User: The target is an SRPBCC family protein from Pseudomonas.

Target sequence: MTNAYASIKIDVDADQIWQLMGGFGSLPDWLPFVVESQLSEGGRVRHLKDIEGNVIIERLLSFNEAEKSYRYTIIEGPAPIKDYDSTLRVLTDVSGKSAKVEWFCTFTATHISQAEAESLFTQFYQDGLTALKQAVEAR

Starting antibody Fv, numbered sequentially along each chain: VH: QVKLVESGGGVVQPGRSLRLSCEASGFTVLFYMMHWVRQAPGKGLEWVAVIKSFTDKKYYADSVKGRFTISRDNSKNTVFMQMDSLRAEDTAVYYCHRPDSMRLFEDTYWGQGTLVTVSS VL: DIQMTQSPSTLSASVGDRVTITCRASQSVKNYLAWYQQKAGKAPKLLIYKATSLKSGVPSRFSGSGSETDFTLTISSLQPDDVATYYCQQFSPKSLTFGQGTKVEIK

Here is the predicted structure of the unmutated complex.
């Protein structure tokens, strides 16, 4: 069992972040790695295309508007992993004027080491959250 | 520190073969698209080949298709290019290149290049 | 394949001049375009990524503009250190494509 975690502080309120981040189809709006997203199955599945042209298919596991959180898994993708369970969520700071965004997962690595897999996803999440911050702050 | 080191260049006659190597350090080559780019003396940059991240999918410029083969050995963290049926127009400095496909920001890398000369 | 047409092939200007290099793609590349500087005997050096974003450490006299098919690299005030050959490059899932290059010289 391998895991990865990243977080970032953004000095805007959580509602502003969630407006951009919280749509299951919104990855192309803030994550440069994903160039296309199309929803199917009533919005529970997203069909992604990455910048390398790979198809990635992901399924929503749970969605909580009040908690500004969703969980998802990978049905199909190029990375050598299985049993991927990921959470993206916004936590309001006690002041209500800033927020923390967390992106974390558990999975099983296949054909690569646990350390390599953890490093890959930690870096991917860190870079993605940096891009989210830039996109939110540019609005 | 990310570093790319090419080797295997030399002088060969037309019709012969060479194998280029690109040894990477500071990152895992499996996780990135890896390219060969060449530059003939006094000429511009020309893309040659790519091997995709995670998969064995490979693409080639028309000028080398059927003669060159890109490959990867993950245990050595090394990308190769087998060059068969070499022609005079293949004379160039060959660069190993990693663009940053994960971020689209500013982290791109080039090796120092290795010279291949094809002449009678 | 996407073709990149770069102009001019050679450019000669005085120190302090504004220099403009253009690059046109045969089809839309959105903003997946980079500009490189190459000095003799060296590997190319990234200047601009995503069409308009300046790489850290690159002088602010360099700027990029454009999107889709038409792109421009501008040097607002040419310096002696800017003598080099410049290339545009598009990124696509199956290949890279370079412009043929622009050699910049000082009169």
């Amino acid at each position: 069992m391998t895991n990865a975690y990243a977080s970032i502080k953004i000095d805007v309120d959580a509602d502003q972040i969630w407006q951009l981040m919280g749509g299951f189809g919104s990855l192309p709006d803030w994550l440069p790695f994903v160039v296309e997203s199309q929803l199917s199955e009533g919005g529970r599945v997203r069909h992604l295309k990455d910048i390398e042209g790979n198809v990635i298919i992901e399924r929503l596991l749970s969605f909580n508007e009040a908690e500004k959180s969703y969980r998802y898994t990978i049905i199909e993708g190029p990375a050598p992993i299985k049993d991927y369970d990921s959470t993206l969520r916004v936590l309001t700071d006690v002041s209500g004027k800033s927020a923390k965004v967390e992106w974390f997962c558990t999975f099983t690595a296949t054909h690569i080491s646990q350390a390599e897999a953890e490093s890959l996803f930690t870096q991917f999440y860190q870079d993605g959250l940096t891009a989210l911050k830039q996109a939110v702050e540019a609005r | 520190q990310v570093k790319l080191v090419e080797s295997g260049g030399g002088v060969v006659q037309p019709g012969r073969s060479l194998r280029l190597s690109c040894e990477a350090s500071g990152f895992t080559v499996l996780f990135y698209m890896m390219h060969w780019v060449r530059q003939a003396p006094g000429k511009g940059l020309e893309w040659v080949a790519v091997i995709k991240s995670f998969t064995d999918k490979k693409y080639y410029a028309d000028s080398v298709k059927g003669r060159f083969t890109i490959s990867r050995d993950n245990s050595k963290n090394t990308v190769f290019m087998q060059m068969d049926s070499l022609r005079a127009e293949d004379t160039a400095v060959y660069y190993c290149h990693r663009p940053d496909s994960m971020r689209l920001f500013e982290d791109t890398y080039w090796g120092q290049g290795t010279l291949v000369t094809v002449s009678s | 394949d996407i073709q990149m047409t770069q102009s001019p092939s050679t450019l000669s200007a005085s120190v302090g001049d504004r220099v403009t290099i253009t690059c046109r793609a045969s089809q839309s590349v959105k903003n997946y375009l980079a500009w490189y500087q190459q000095k003799a005997g060296k590997a190319p050096k990234l200047l601009i990524y995503k069409a308009t974003s300046l790489k850290s450490g690159v002088p602010s006299r360099f700027s990029g503009s454009g999107s889709e098919t038409d792109f421009t690299l501008t040097i607002s005030s040419l310096q002696p250190d800017d003598v080099a050959t410049y290339y545009c490059q598009q990124f696509s899932p199956k290949s890279l494509t370079f412009g043929q290059g622009t050699k910049v010289e000082i009169k």

Advisor: Every structure here, and every gain, loss or lack of change in binding, is a computed estimate rather than a measurement.

User: In the starting design, our reference, heavy F31 rests against target I112, E116 and L120, and light Y32 against target V35. What do heavy F31Y and light Y32A do together?

Advisor: Predicted binding is greatly reduced, and the mutant has no reliable placement on the target. The added hydroxyl may suit a partly nonpolar patch badly, or alanine may leave a gap at V35, but the two effects cannot be separated.

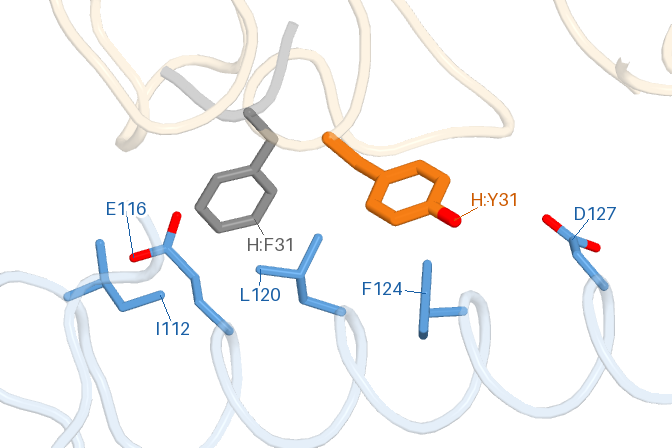
Heavy F31Y near target I112, E116 and L120, with the old side chain gray, the new one orange and target residues blue. Throughout, dashed lines are the polar contacts of just the one model drawn; the text follows the consensus of the predictions, so the two can differ.

User: Heavy M33 lies against target E52, and heavy L104 against target I51. What about heavy M33K with L104V?

Advisor: This is a much poorer predicted binder, with an uncertain position on the target. Lysine could in principle pair with E52, and valine may be too short to reach I51, but there are no dependable contacts to check either idea against.

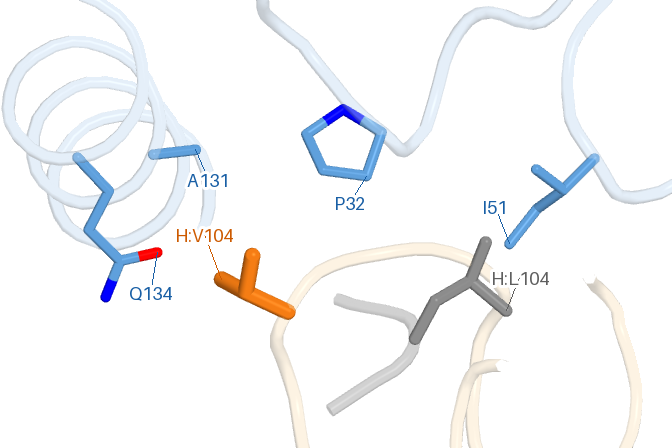
Heavy L104V, laid onto the reference pose, with target P32, I51, A131 and Q134.

User: Heavy L30 only grazes target I112. How does L30Y fare?

Advisor: Predicted binding is essentially unchanged, so the reference stays. The tyrosine makes fuller contact with I112, but this spot probably lies at the rim, where extra packing earns little.

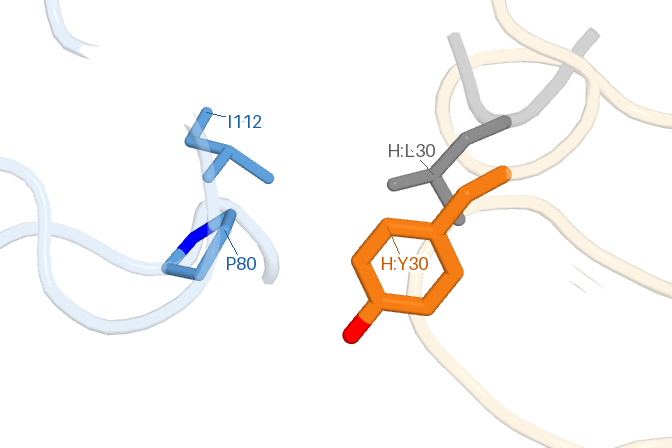
Heavy L30Y beside target P80 and I112.

User: Heavy S101 hydrogen-bonds to target E52, and light Y32 touches target V35. Suppose we make heavy S101D and light Y32F?

Advisor: The pair sharply reduces predicted binding and leaves no trustworthy model of the complex. Aspartate replaces a hydrogen-bond donor with a negative charge beside E52, so repulsion is plausible, though losing the tyrosine hydroxyl could also matter.

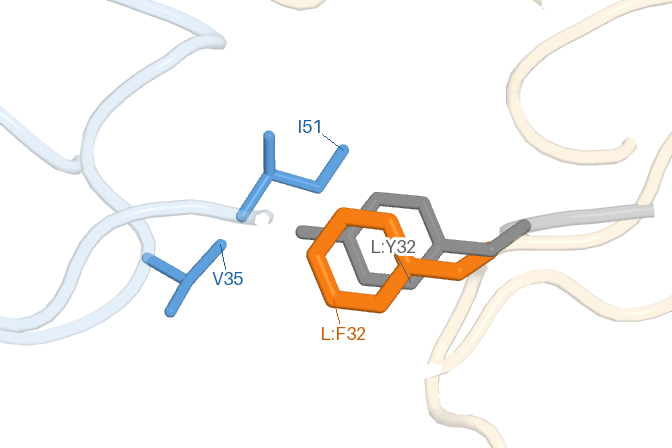
Light Y32F with target V35 and I51.

User: Heavy S53 hydrogen-bonds to target E52 through both backbone and side chain, while heavy L104 contacts target I51. What comes of heavy S53D plus L104I?

Advisor: It is a far poorer predicted binder, and how it would dock is unclear. Another acid beside E52 looks a likelier culprit than exchanging leucine for its isomer, but this pair alone cannot establish that.

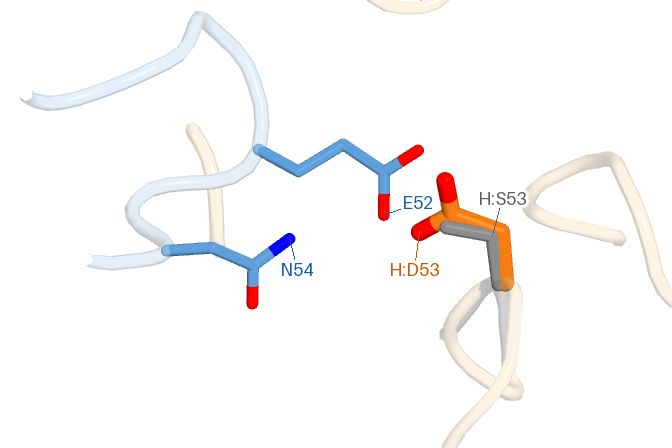
Heavy S53D, laid onto the reference pose, near target E52 and N54.

User: Heavy M102 brushes target F33, I51, L120 and F124. What happens with M102F?

Advisor: There is no appreciable change in predicted binding. The phenylalanine only skims target P32 and I51, apparently trading one loose fit for another, and it is not kept.

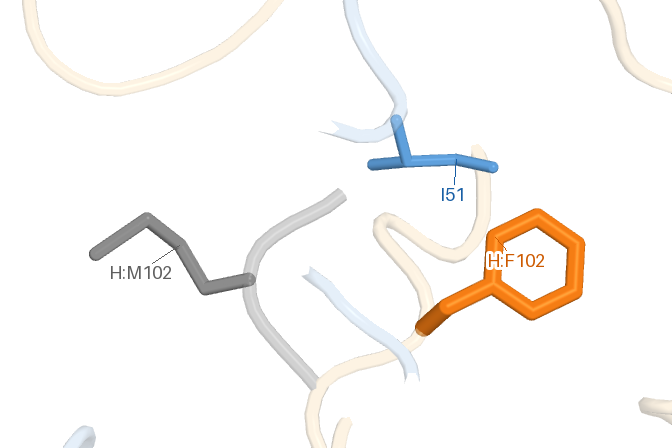
Heavy M102F near target I51, with the earlier binder laid onto the new pose.

User: Heavy M33 touches target E52, and heavy R103 lies against target D127 in a salt bridge. How about heavy M33R with R103N?

Advisor: Predicted binding stays about level, and the reference stands. Heavy R33 and K52 both form salt bridges with E52, while heavy S53 loses its hydrogen bonds there. Heavy N103 gives up the D127 salt bridge but nestles among target L31, P32, F124, D127 and G128, hydrogen-bonding to the backbone of F33 and F124. Gains and losses may cancel. Evidently a positive charge at heavy 33 can be accommodated, at least in this combination.

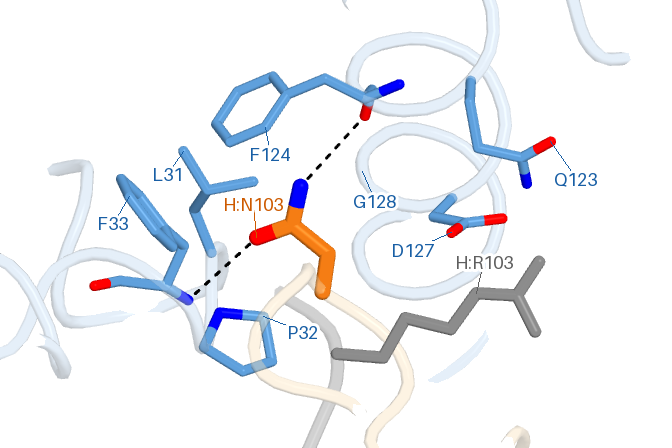
Heavy R103N among target L31, P32, F33, F124, D127 and G128.

User: Back to heavy F31, which covers target I112, E116 and L120. What does F31S do?

Advisor: The mutant is a comparable predicted binder and is not adopted. Serine keeps only the L120 contact, and heavy S53 loses its backbone bond to target E52. However, heavy T28 gains a hydrogen bond to E116 and heavy L104 meets target P32, which may compensate. The ring seems dispensable.

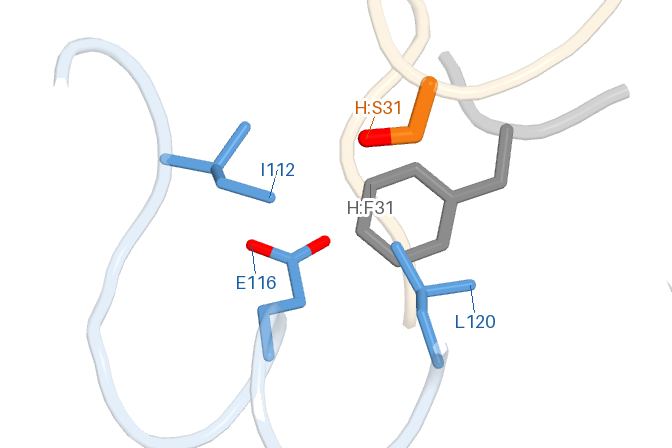
Heavy F31S facing target I112, E116 and L120.

User: Heavy R103 both presses against target D127 and pairs with its charge. What about R103K alone?

Advisor: Predicted binding is improved, and this becomes the reference. Lysine keeps the salt bridge without the packing, while heavy L104 gains contact with target P32 and heavy F105 with I51. The slimmer side chain may let CDR-H3 settle more comfortably. That seems to outweigh losing heavy K52's packing and heavy S53's backbone bond at E52, along with light Y32's contact with V35.

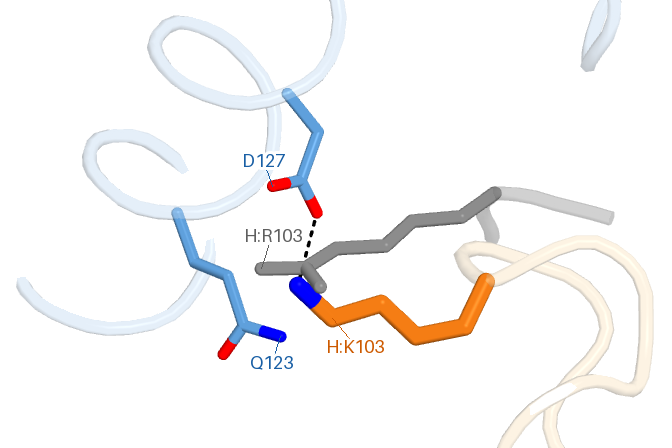
Heavy R103K beside target Q123 and D127.

User: Heavy K52 hydrogen-bonds to the backbone of target E52. What is the effect of K52G?

Advisor: Predicted binding is reduced by a wide margin. Glycine makes no lasting contact with the target. The likely costs are the lost hydrogen bond, one less positive charge near E52, and perhaps a floppier CDR-H2.

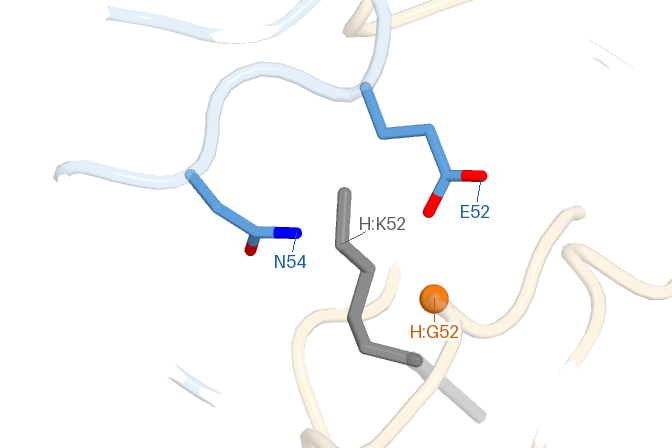
Heavy K52G near target E52 and N54.

User: Heavy P99 has no consistent target contact, and heavy M102 now sits against target F33, L120 and F124. What do heavy P99I and M102R give?

Advisor: They give a much better predicted binder, which takes over as the reference with K103 retained. I99 also stays off the target, and R102 meets the same residues as methionine, presumably using its long aliphatic stretch. Heavy K52 regains its packing on E52, heavy S53 recovers its backbone bond, and heavy K57 hydrogen-bonds to target N54. Removing proline may reshape the loop, or arginine may suit this acidic neighbourhood, but neither mutation can be credited alone.

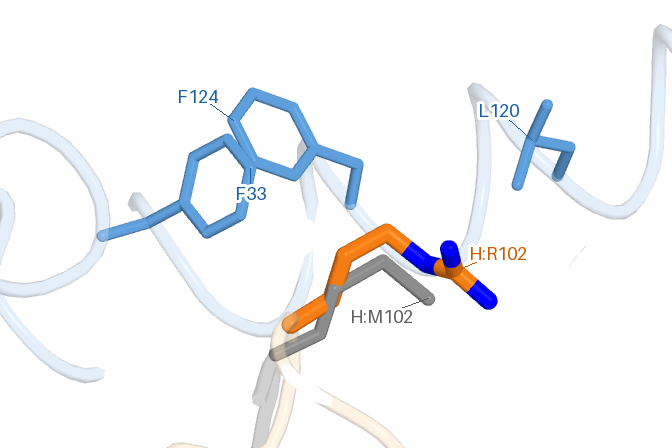
Heavy M102R with target F33, L120 and F124.

User: In this reference, heavy S101 touches target I51 and E52 and hydrogen-bonds to E52. How does S101I do?

Advisor: It reduces predicted binding substantially. Isoleucine contacts target F33, I51 and E52 but cannot replace the hydroxyl's hydrogen bond. Heavy K57 also loses N54, and heavy R102 loses L120. Nonpolar bulk probably deprives the glutamate of a partner and nudges the neighbours out of place.

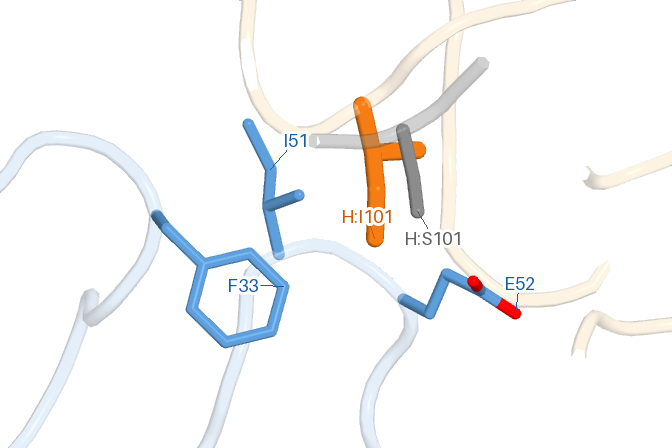
Heavy S101I among target F33, I51 and E52.

User: Heavy T55 lightly touches target N54 and P78, and heavy F105 rests on target I51. And if we combine heavy T55V and F105W?

Advisor: The result is a poorer predicted binder. Valine sits more firmly on P78 and tryptophan keeps I51, but heavy K57's bond to N54 disappears. Either the missing hydroxyl or the larger ring could be responsible.

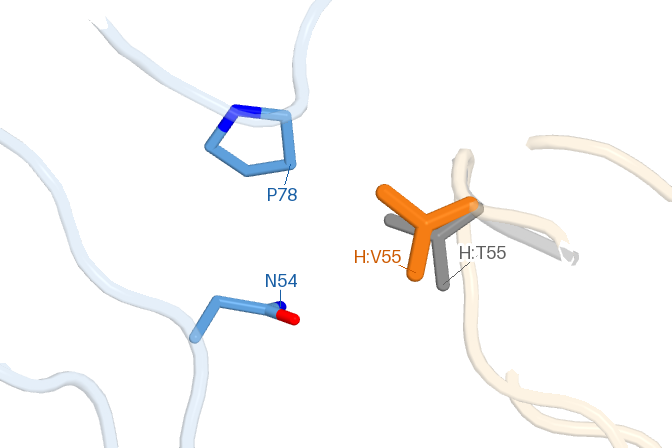
Heavy T55V near target N54 and P78.

User: Heavy S53 has its backbone and side-chain hydrogen bonds to target E52. What does S53Y do?

Advisor: Predicted binding is strongly reduced. Tyrosine lies against target F33 and E52 and hydrogen-bonds to D50, while heavy K52 gains a salt bridge to E52 and heavy T55 contacts P78. Yet serine's bonds are gone, as is the link from heavy K57 to N54. The ring may be too large to preserve the loop's fit.

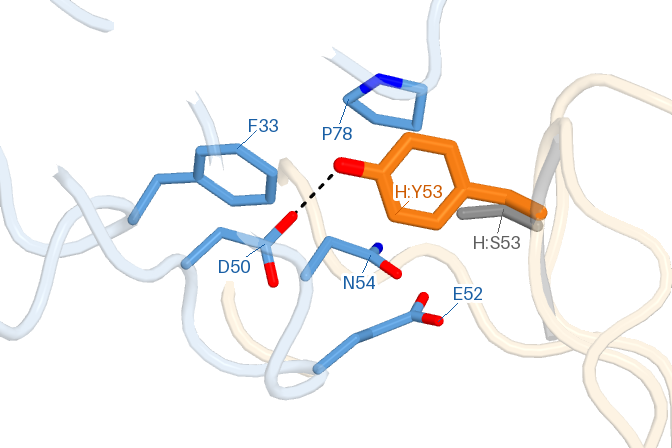
Heavy S53Y with target F33, D50, E52, N54 and P78.

User: What if that serine, with the same bonds to target E52, is mutated as heavy S53E?

Advisor: This too is a much poorer predicted binder. Glutamate hydrogen-bonds to target N54 but lands close to the acidic D50 and E52, which probably repel it. Light F91 picks up contact with E52, while heavy K52 loses its packing there, heavy K57 loses N54 and heavy R102 loses L120.

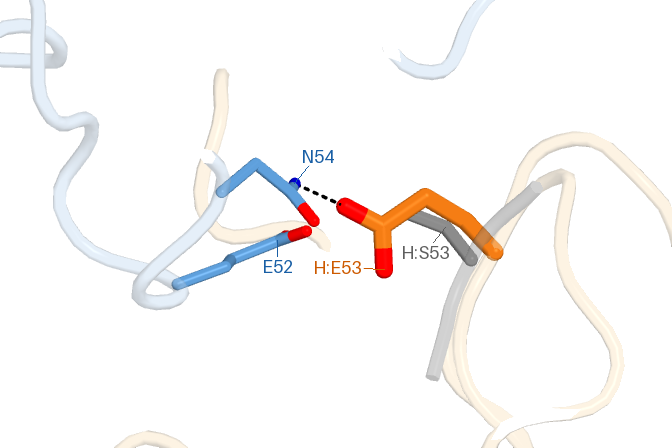
Heavy S53E beside target E52 and N54.

User: Heavy L30 makes glancing contact with target P80 and I112. How about L30K?

Advisor: Predicted binding is reduced. Lysine finds no stable contact with the target. Since tyrosine is tolerated here, this nonpolar edge may prefer an uncharged side chain, although such faint contacts explain little.

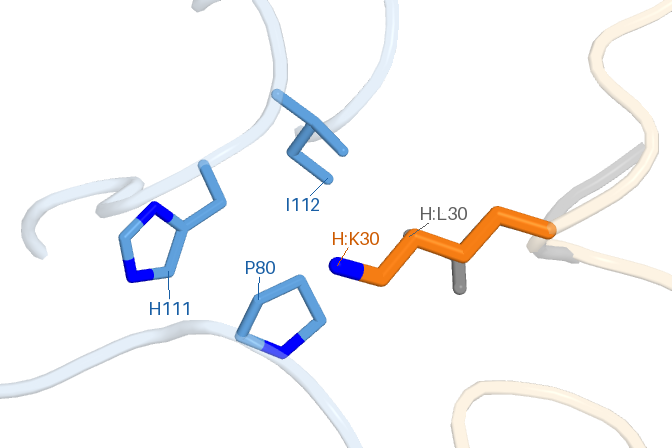
Heavy L30K near target P80, H111 and I112.

User: What does heavy S53D do on its own, replacing the serine that hydrogen-bonds to target E52?

Advisor: It makes a far poorer predicted binder. Aspartate puts its negative charge next to E52, serine's bonds vanish, and heavy K57 lets go of N54. Even a short acid seems to be repelled, which could also account for the earlier result with heavy L104I.

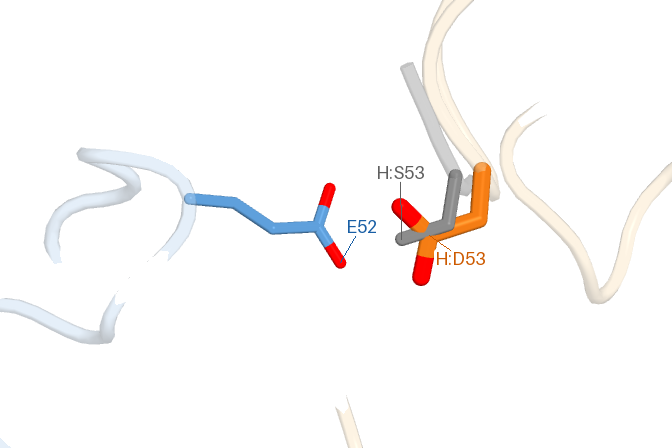
Heavy S53D next to target E52.

User: Which design is best overall?

Advisor: The reference carrying heavy P99I, M102R and R103K is a far better predicted binder than the start, and its interface is modelled with confidence.

Its sequence is: VH: QVKLVESGGGVVQPGRSLRLSCEASGFTVLFYMMHWVRQAPGKGLEWVAVIKSFTDKKYYADSVKGRFTISRDNSKNTVFMQMDSLRAEDTAVYYCHRIDSRKLFEDTYWGQGTLVTVSS VL: DIQMTQSPSTLSASVGDRVTITCRASQSVKNYLAWYQQKAGKAPKLLIYKATSLKSGVPSRFSGSGSETDFTLTISSLQPDDVATYYCQQFSPKSLTFGQGTKVEIK

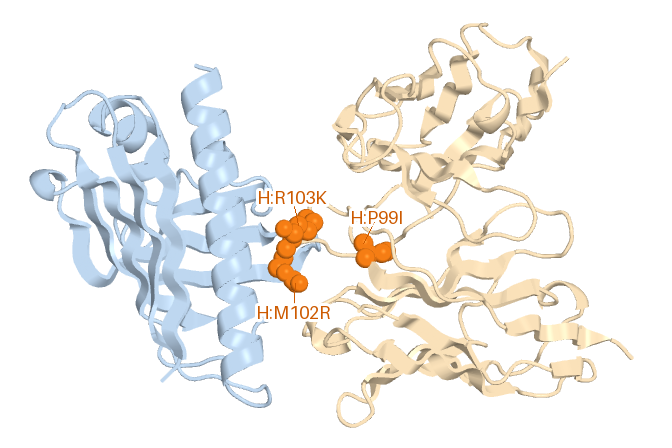
The final complex, with the target pale blue, the binder pale orange and the side chains that differ from the start as orange spheres.

User: So what does this target want from a binder?

Advisor: The predictions favor an interface centred on target E52, surrounded by heavy M33, K52, S53 and S101. They prefer lysine at heavy 52 and small, neutral hydrogen-bond donors at heavy 53 and 101. Heavy K57's bond to target N54 accompanies the best design, though its contribution is never isolated.

In CDR-H3, they favor lysine over arginine at heavy 103, facing target D127, and the pairing of heavy I99 with R102, whose long side chain lies across target F33, L120 and F124. Nonpolar packing completes the site: heavy F54 on target P78, A79, P80 and L120, heavy L104 on P32, and heavy F105 and light Y32 on I51. Heavy 31 accepts serine as well as phenylalanine, and heavy 30 accepts tyrosine as well as leucine.

The predictions argue against acids near target E52, bulky side chains at heavy 53 or 101, removing the heavy K52 side chain, and lysine at heavy 30. Added contacts do not appear to pay when they disrupt the polar network around target E52 and N54.